Replacements in a minibinder against pre-mRNA-splicing factor 38

Target, pre-mRNA-splicing factor 38: MGRPAVHQASERQFLDERGSSSRLAPNGLNPARIMEKAVVDRIVDSYFWKEQCFGLNEADIVDRVVDHVHFVGGITGASQKPTPFLCLALKLLQLAPGDDVLAEYLHFGGDKFKYLRALALFYVRLTRTPKDVYATIEPFLEDYRKLRRKGRAGTSLTYVDDFADDLLVKDRVCATSLYKLTKRDVLEDLDLLSPRVSPLGDLEDLLEEEEEEEEEEEGEGGEEEEVKRRRKKSETRSIAHPASRPTSP

Starting binder: MDIFEEIEKLLKDIKKELSPKNYEVYRDLESMLDKAKEYKDDPERMEKYLKLAILVMMRFASPGDKRILRELLEKVDEEVSREIREENER

Predicted structure:
Amino acid sequence: MGRPAVHQASERQFLDERGSSSRLAPNGLNPARIMEKAVVDRIVDSYFWKEQCFGLNEADIVDRVVDHVHFVGGITGASQKPTPFLCLALKLLQLAPGDDVLAEYLHFGGDKFKYLRALALFYVRLTRTPKDVYATIEPFLEDYRKLRRKGRAGTSLTYVDDFADDLLVKDRVCATSLYKLTKRDVLEDLDLLSPRVSPLGDLEDLLEEEEEEEEEEEGEGGEEEEVKRRRKKSETRSIAHPASRPTSP
Amino acid sequence: MDIFEEIEKLLKDIKKELSPKNYEVYRDLESMLDKAKEYKDDPERMEKYLKLAILVMMRFASPGDKRILRELLEKVDEEVSREIREENER
């Protein structure tokens, strides 16, 4: 997996300016091979890449996200056009920013820039070890803000917490295959991660005995349903690990 | 002391230690600092370029220089936050 590909040796326009394709990411993957060749080819041939992604540094990334990223997504539409989100993810693979830069992206402008956060979470998932992926991404399972997502059928709604959860549980996000994460409980057994703690602590787990009182059926109105959704998701996530499925025969 | 002068001094230290394969990092850092100077009248943009330049420098700096960069980063946050509050007063 860490070998330079023919693609790296034969295509000068695919060489990054920082030499990142000749170094392994912290998780041991080669950044030049994290995205599939067909995806990279579409990105580097796109108008957005050619017009907006040349010569960027880590500060320029922020401007490009603010100005051009209005949805998360991979390759969309009948024309198979890469989203600006995915293009900038490839640029980040070339820049290979360190943890301090990624932390700044995650909280930039007092947490104001949710698409920059989403981009940083995506990059962390692609390049960091399982321990760091869980530690970095899990706090954002409490960010309930809306995101637009561009897919095959057009633009749809998702959320920051759903996007973060997708990165932890799915094997493919934004046209990119995700490496298999070590299960969280294995990392806990090795003392690499602390157990997740419910906002209410262990008391709620002990008080949930035989029967939960079921809520009434949904009310009318989208705003009330949105509040219920946020409350249910918060309760679900604090009770269950997102990456583990308790199975007891 | 001018925070730009301190950062430029540290950048020269980093340049002396950079390998040829990392020279483009130095050029990018100079560009970030130049843009921060251009935005002296725009504290939010100045902060962005200055903070991210410092954070990139930390990756290449010696342990002693990293400590200085962390102190400068803290000064940048405090200075810009104060200026924004004062500008928004009234």

All structures and binding outcomes here are computed predictions, not measurements.

Trial 1 is M58Y, which is predicted to impair binding severely relative to the starting binder, the initial parent. M58, in the binder's third helix, only grazes target D100, yet with tyrosine there the complex cannot be modelled with confidence. So faint a contact does not explain the loss.

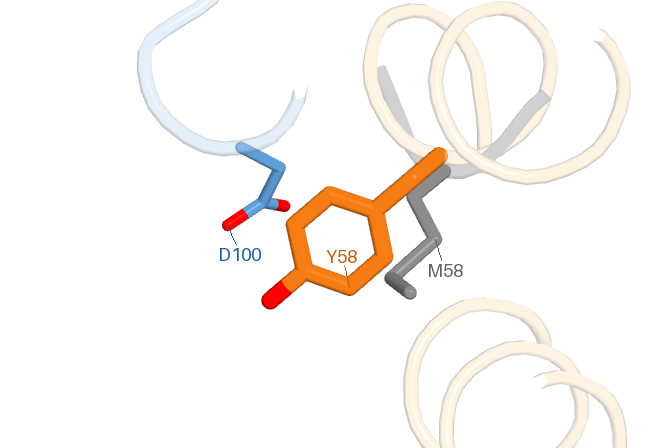
M58Y overlaid on the parent's pose near target D100, with the old side chain gray, the new one orange and target residues blue. Throughout, dashed lines are the polar contacts of just the one model drawn; only those that persist from model to model count as bonds in the text.

In trial 2, swapping in Y49N is expected to leave a much weaker binder. The parent's Y49, also in helix 3, rests on target A59 and hydrogen bonds to target D60 and D63. The variant has no reliable pose. Asparagine can form hydrogen bonds too, but is probably too short and polar to replace the ring.

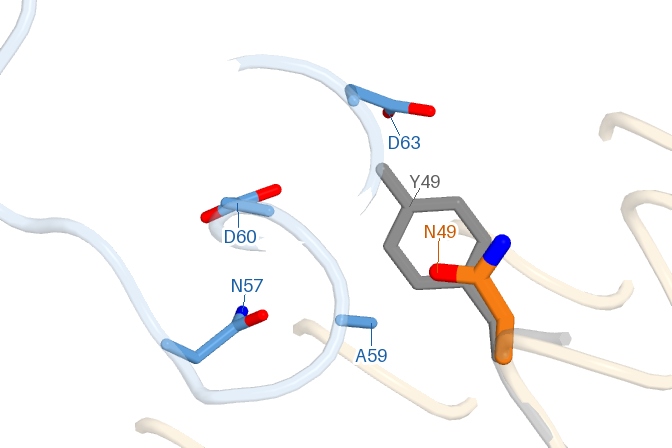
Y49N overlaid on the parent's pose, with target A59, D60 and D63.

Trial 3, L52K, makes a far poorer predicted binder than the parent. L52 sits mid-helix against target A59, E104 and Y105, and no convincing complex emerges with lysine. Despite the nearby acid, the likely problem is burying a charge on a largely nonpolar patch.

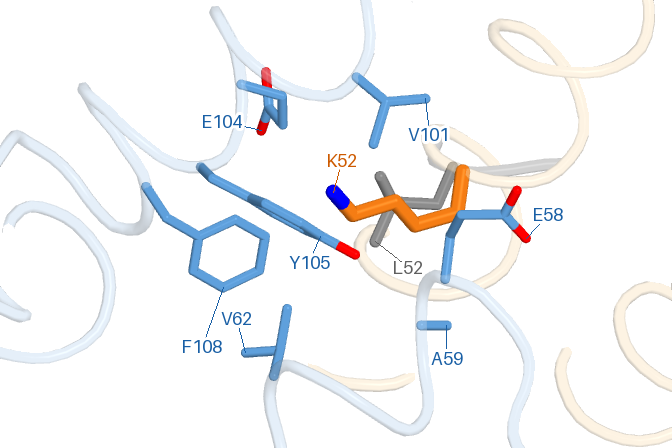
L52K overlaid on the parent's pose, with target A59, E104 and Y105.

Given L55R in trial 4, the variant is expected to fall far short of the parent. Binder L55 lies against target D100 and E104, which might seem to invite arginine, but the variant finds no dependable pose. Close nonpolar packing may matter more here than opposite charge.

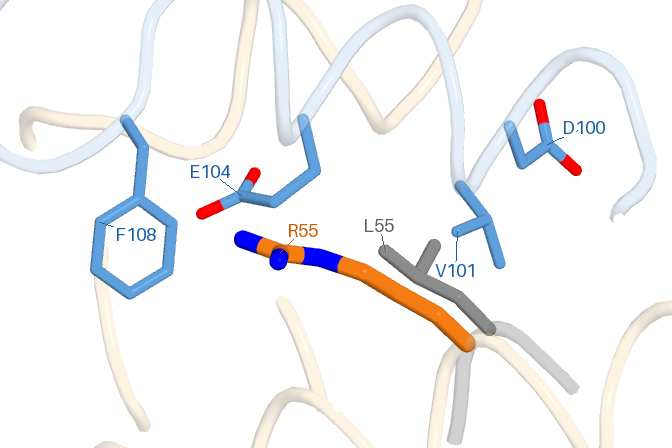
L55R overlaid on the parent's pose, with target D100, V101 and E104.

V56R, in trial 5, is likely to be highly detrimental to binding. Binder V56 packs against target E58, and the arginine variant cannot be placed reliably. A long, charged side chain may not fit where the compact valine does. The starting binder remains the parent.

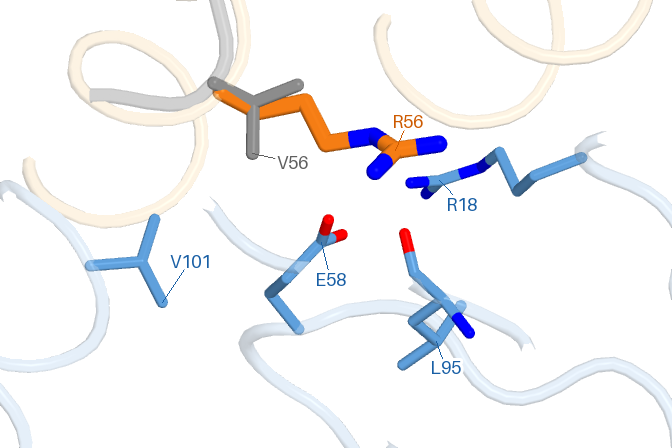
V56R overlaid on the parent's pose, with target E58, L95 and V101.

In trial 6, the K48L variant is predicted to bind more strongly than the parent. Binder K48 lies against target V62 and F108 and forms a salt bridge with target D63. Leucine gives up the bridge, keeps the packing and adds target F113, suggesting that this aromatic-lined patch prefers a hydrophobic partner.

The pose also shifts. Binder Y39 gains a hydrogen bond to target D63, and binder D42 and E44 pair with target K112. Binder Y49, V56 and R59 lose their links to target D60, E58 and the A96 backbone, respectively. K48L is carried forward.

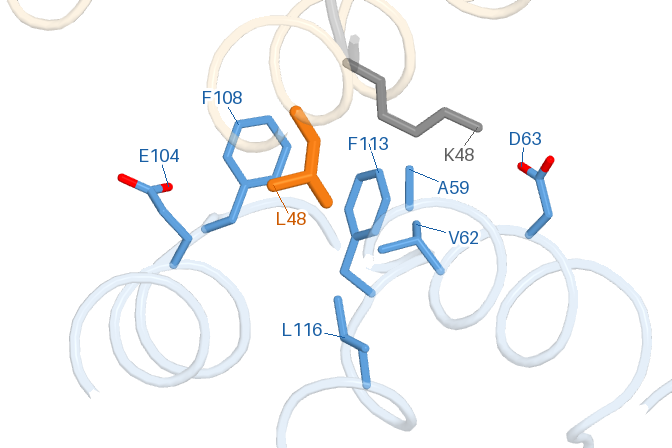
K48L with target V62, D63, F108 and F113.

Trial 7 is R59A, which is predicted to impair binding. In the current parent, R59 of helix 3 only brushes target E58, G98, D100 and V101, while alanine brushes target R18 and G19. These weak contacts explain little, though a positive charge may help beside the acidic residues.

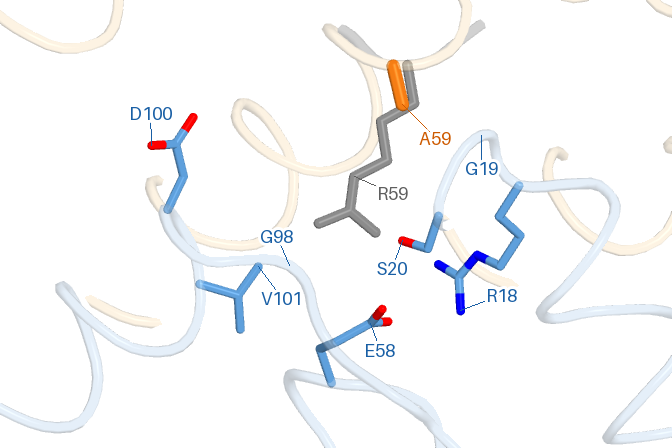
R59A with target R18, G19, E58 and D100.

In trial 8, swapping in V25Q and Y39R, both in helix 2, is expected to weaken binding. Position 25 loses its light touch on target R18, and R39 trades tyrosine's packing and hydrogen bond with target D63 for a salt bridge. Binder D28 lets go of target R18 and N57, and binder Y49 loses a hydrogen bond to the target's A59 backbone. Neither replacement can be blamed alone, and neither is kept.

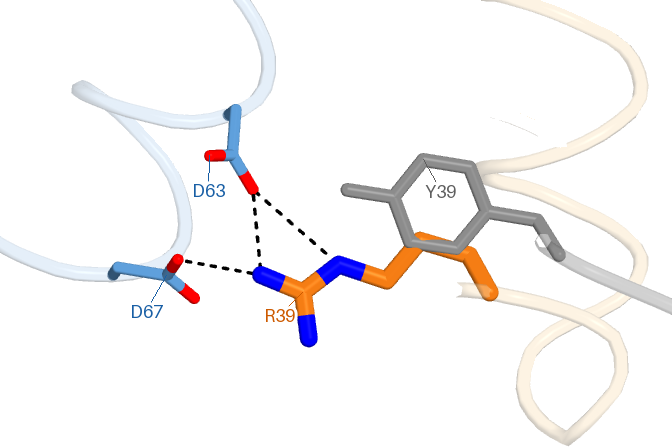
Y39R with target D63 and D67.

Trial 9, E44F, makes a much poorer predicted binder than the parent. E44, early in helix 3, pairs with target K112 and leans on target F113, whereas phenylalanine merely skims target F108. Binder D42 also loses target K112, binder R45 leaves target V66, and binder M32 moves from target A59 to E58. The ring seems to sacrifice charge pairing without packing well in return.

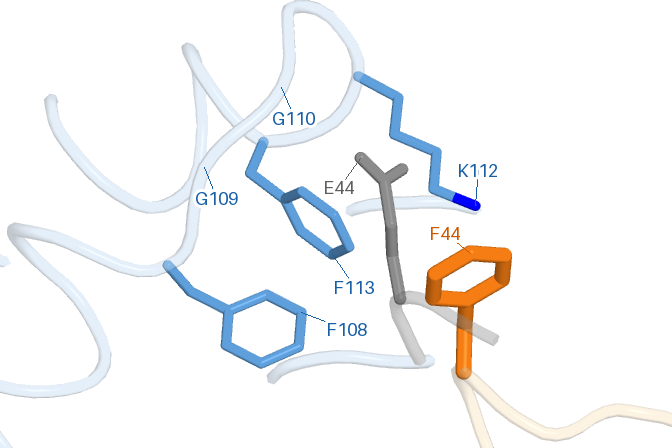
E44F with target F108, K112 and F113.

Given L48Y in trial 10, the variant is expected to roughly equal the parent. Tyrosine retains leucine's packing on target V62, F108 and F113 and adds a hydrogen bond to target D63. In the shifted pose, binder Y49 regains target D60, but binder D28, Y39 and D42 lose polar links to target R18, D63 and K112, respectively. Gains and losses may cancel, and L48 stays.

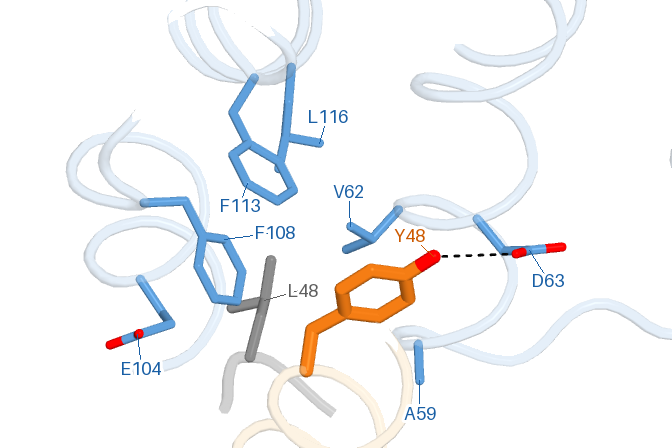
L48Y with target V62, D63, F108 and F113.

D42T, in trial 11, is likely to be very detrimental to binding. D42, in the binder loop before helix 3, forms a salt bridge with target K112. Threonine makes no lasting target contact, while binder M32 picks up target E58. The lost charge pair may contribute, but L48Y loses it without a net predicted cost, so aspartate may also help shape the loop.

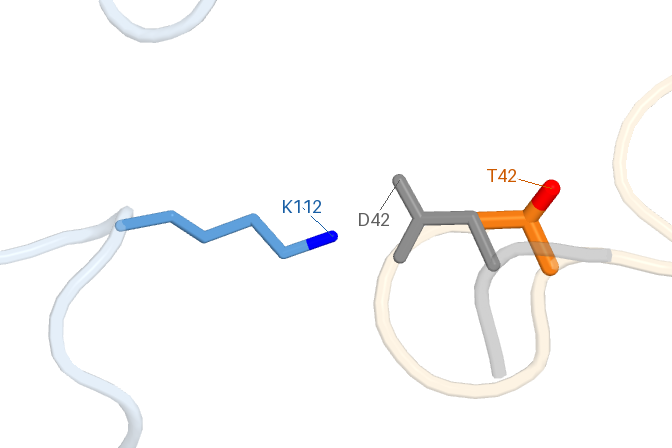
D42T with target K112.

In trial 12, the variant with Y39K and L52V is predicted to bind more strongly than the parent. K39 forms a salt bridge with target D63 in place of tyrosine's hydrogen bond. The smaller V52 keeps target A59 and Y105, releases V101 and E104, and meets E58.

As the pose shifts, binder R45 and V56 settle against target D63 and E58, respectively, while binder D28 loses target R18 and N57 and binder E44 loses its bridge to target K112. Credit cannot be divided between the replacements, especially as R39 makes the same bridge in trial 8. Both are carried forward.

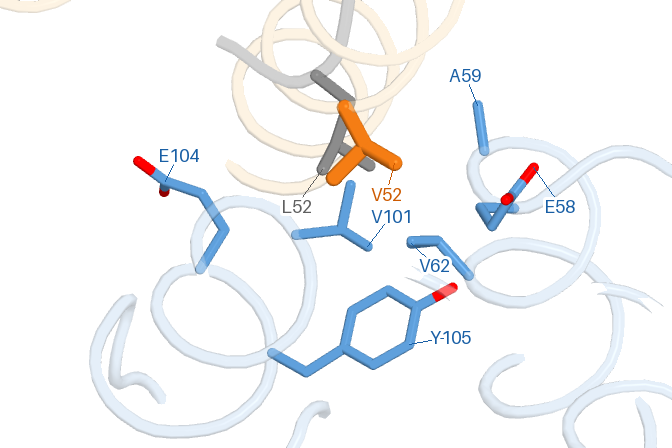
L52V with target E58, A59, V101, E104 and Y105.

Trial 13 is R45I, which is predicted to leave binding about unchanged. R45, in helix 3, packs against target D63, V66 and F113 and forms salt bridges with D63 and D67. Isoleucine contacts target V66, K112 and F113, and a shift in pose restores the bridge from binder E44 to target K112. Packing and the restored pair plausibly offset the lost bridges. R45 stays.

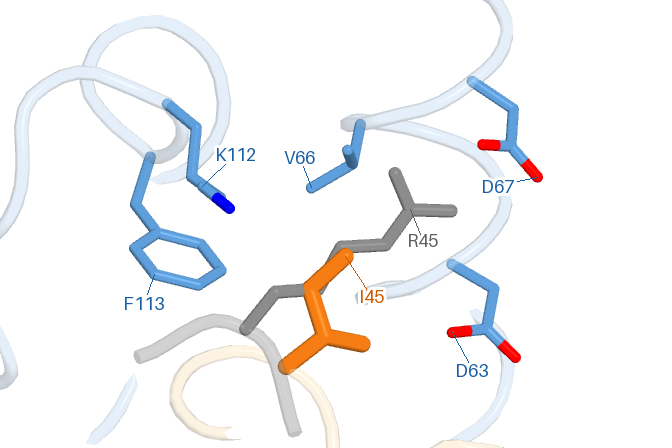
R45I with target D63, V66, D67, K112 and F113.

In trial 14, swapping in F60N is expected to give a stronger binder. F60, in helix 3, scarcely reaches target R18, and asparagine has no persistent target contact. Elsewhere, binder E44 gains packing on target F108. The contacts offer no clear cause, though a polar residue may suit this peripheral position. F60N joins the parent.

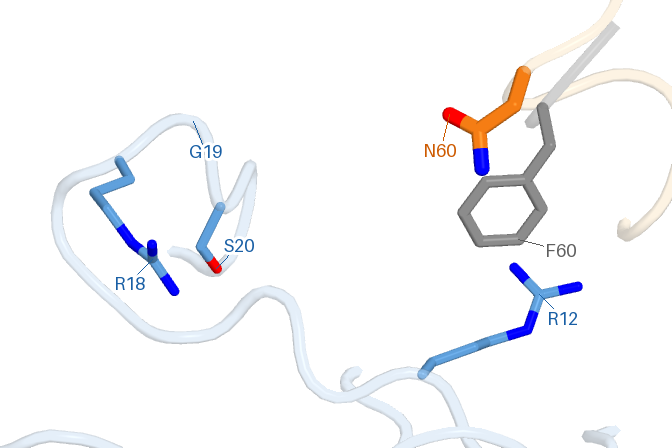
F60N with target R18, G19 and S20.

Trial 15, V52K, makes a far poorer predicted binder than the parent. Binder V52 now nestles among target E58, A59, V101 and Y105, and lysine again yields no trustworthy pose. Together with trial 3, this suggests that the site needs an uncharged, hydrophobic side chain.

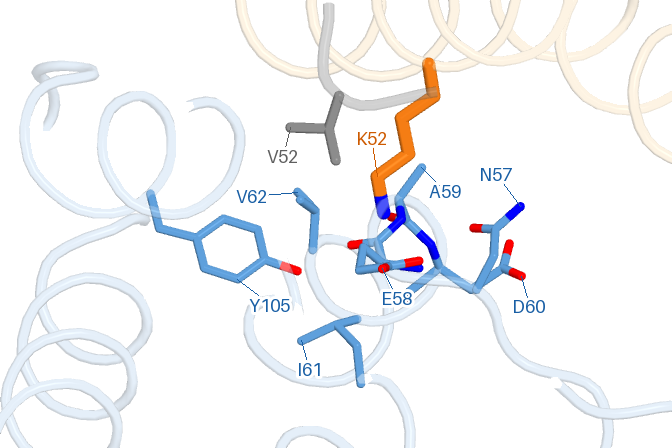
V52K overlaid on the parent's pose, with target E58, A59 and Y105.

Given Y49F in trial 16, the variant is expected to bind about as well as the parent. Both rings rest on target A59, and in this parent the tyrosine no longer hydrogen bonds to the target. Alongside Y49N, this points to the ring mattering more than the hydroxyl. Y49 stays.

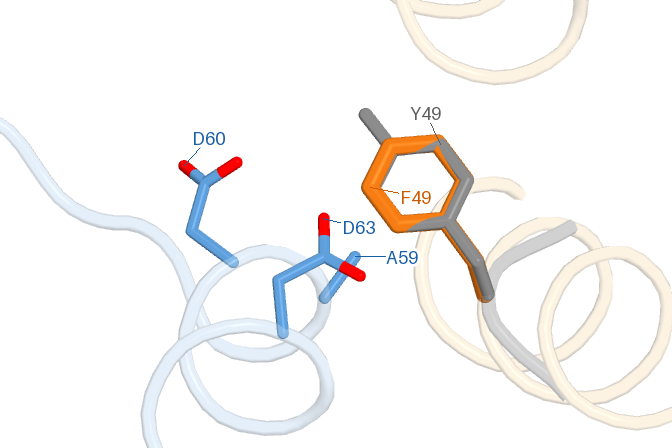
Y49F with target A59, D60 and D63.

The best design carries Y39K, K48L, L52V and F60N. It has a confidently modelled interface and is predicted to bind far better than the starting binder.

Final binder: MDIFEEIEKLLKDIKKELSPKNYEVYRDLESMLDKAKEKKDDPERMELYLKVAILVMMRNASPGDKRILRELLEKVDEEVSREIREENER

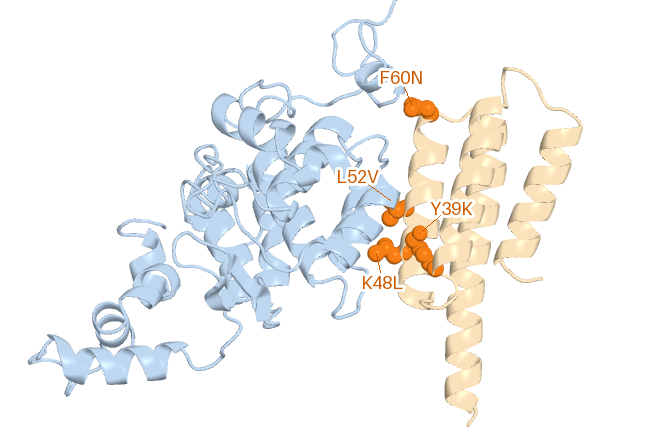
The final complex, with the target pale blue, the binder pale orange and side chains that differ from the start as orange spheres.

The predictions favor a hydrophobic face on binder helix 3. Position 48 takes leucine or tyrosine against target V62, F108 and F113, and position 49 takes an aromatic ring over target A59. Position 52 suits valine or leucine between target A59 and Y105, while L55 covers target D100 and V101 and V56 meets target E58.

Around that face, the favored design uses complementary charges. Binder K35 pairs with target D60, K39 with D63, D42 with K112, and R59 with E58, also hydrogen bonding to the target's A96 backbone. Binder R45 pairs with target D63 and D67, although isoleucine is predicted to serve about as well, and position 60 favors asparagine over phenylalanine.

The predictions argue against long, positive side chains at binder positions 48, 52, 55 and 56, even with target acids close by. They also disfavor asparagine at 49, threonine at 42, alanine at 59, phenylalanine at 44 and tyrosine at 58.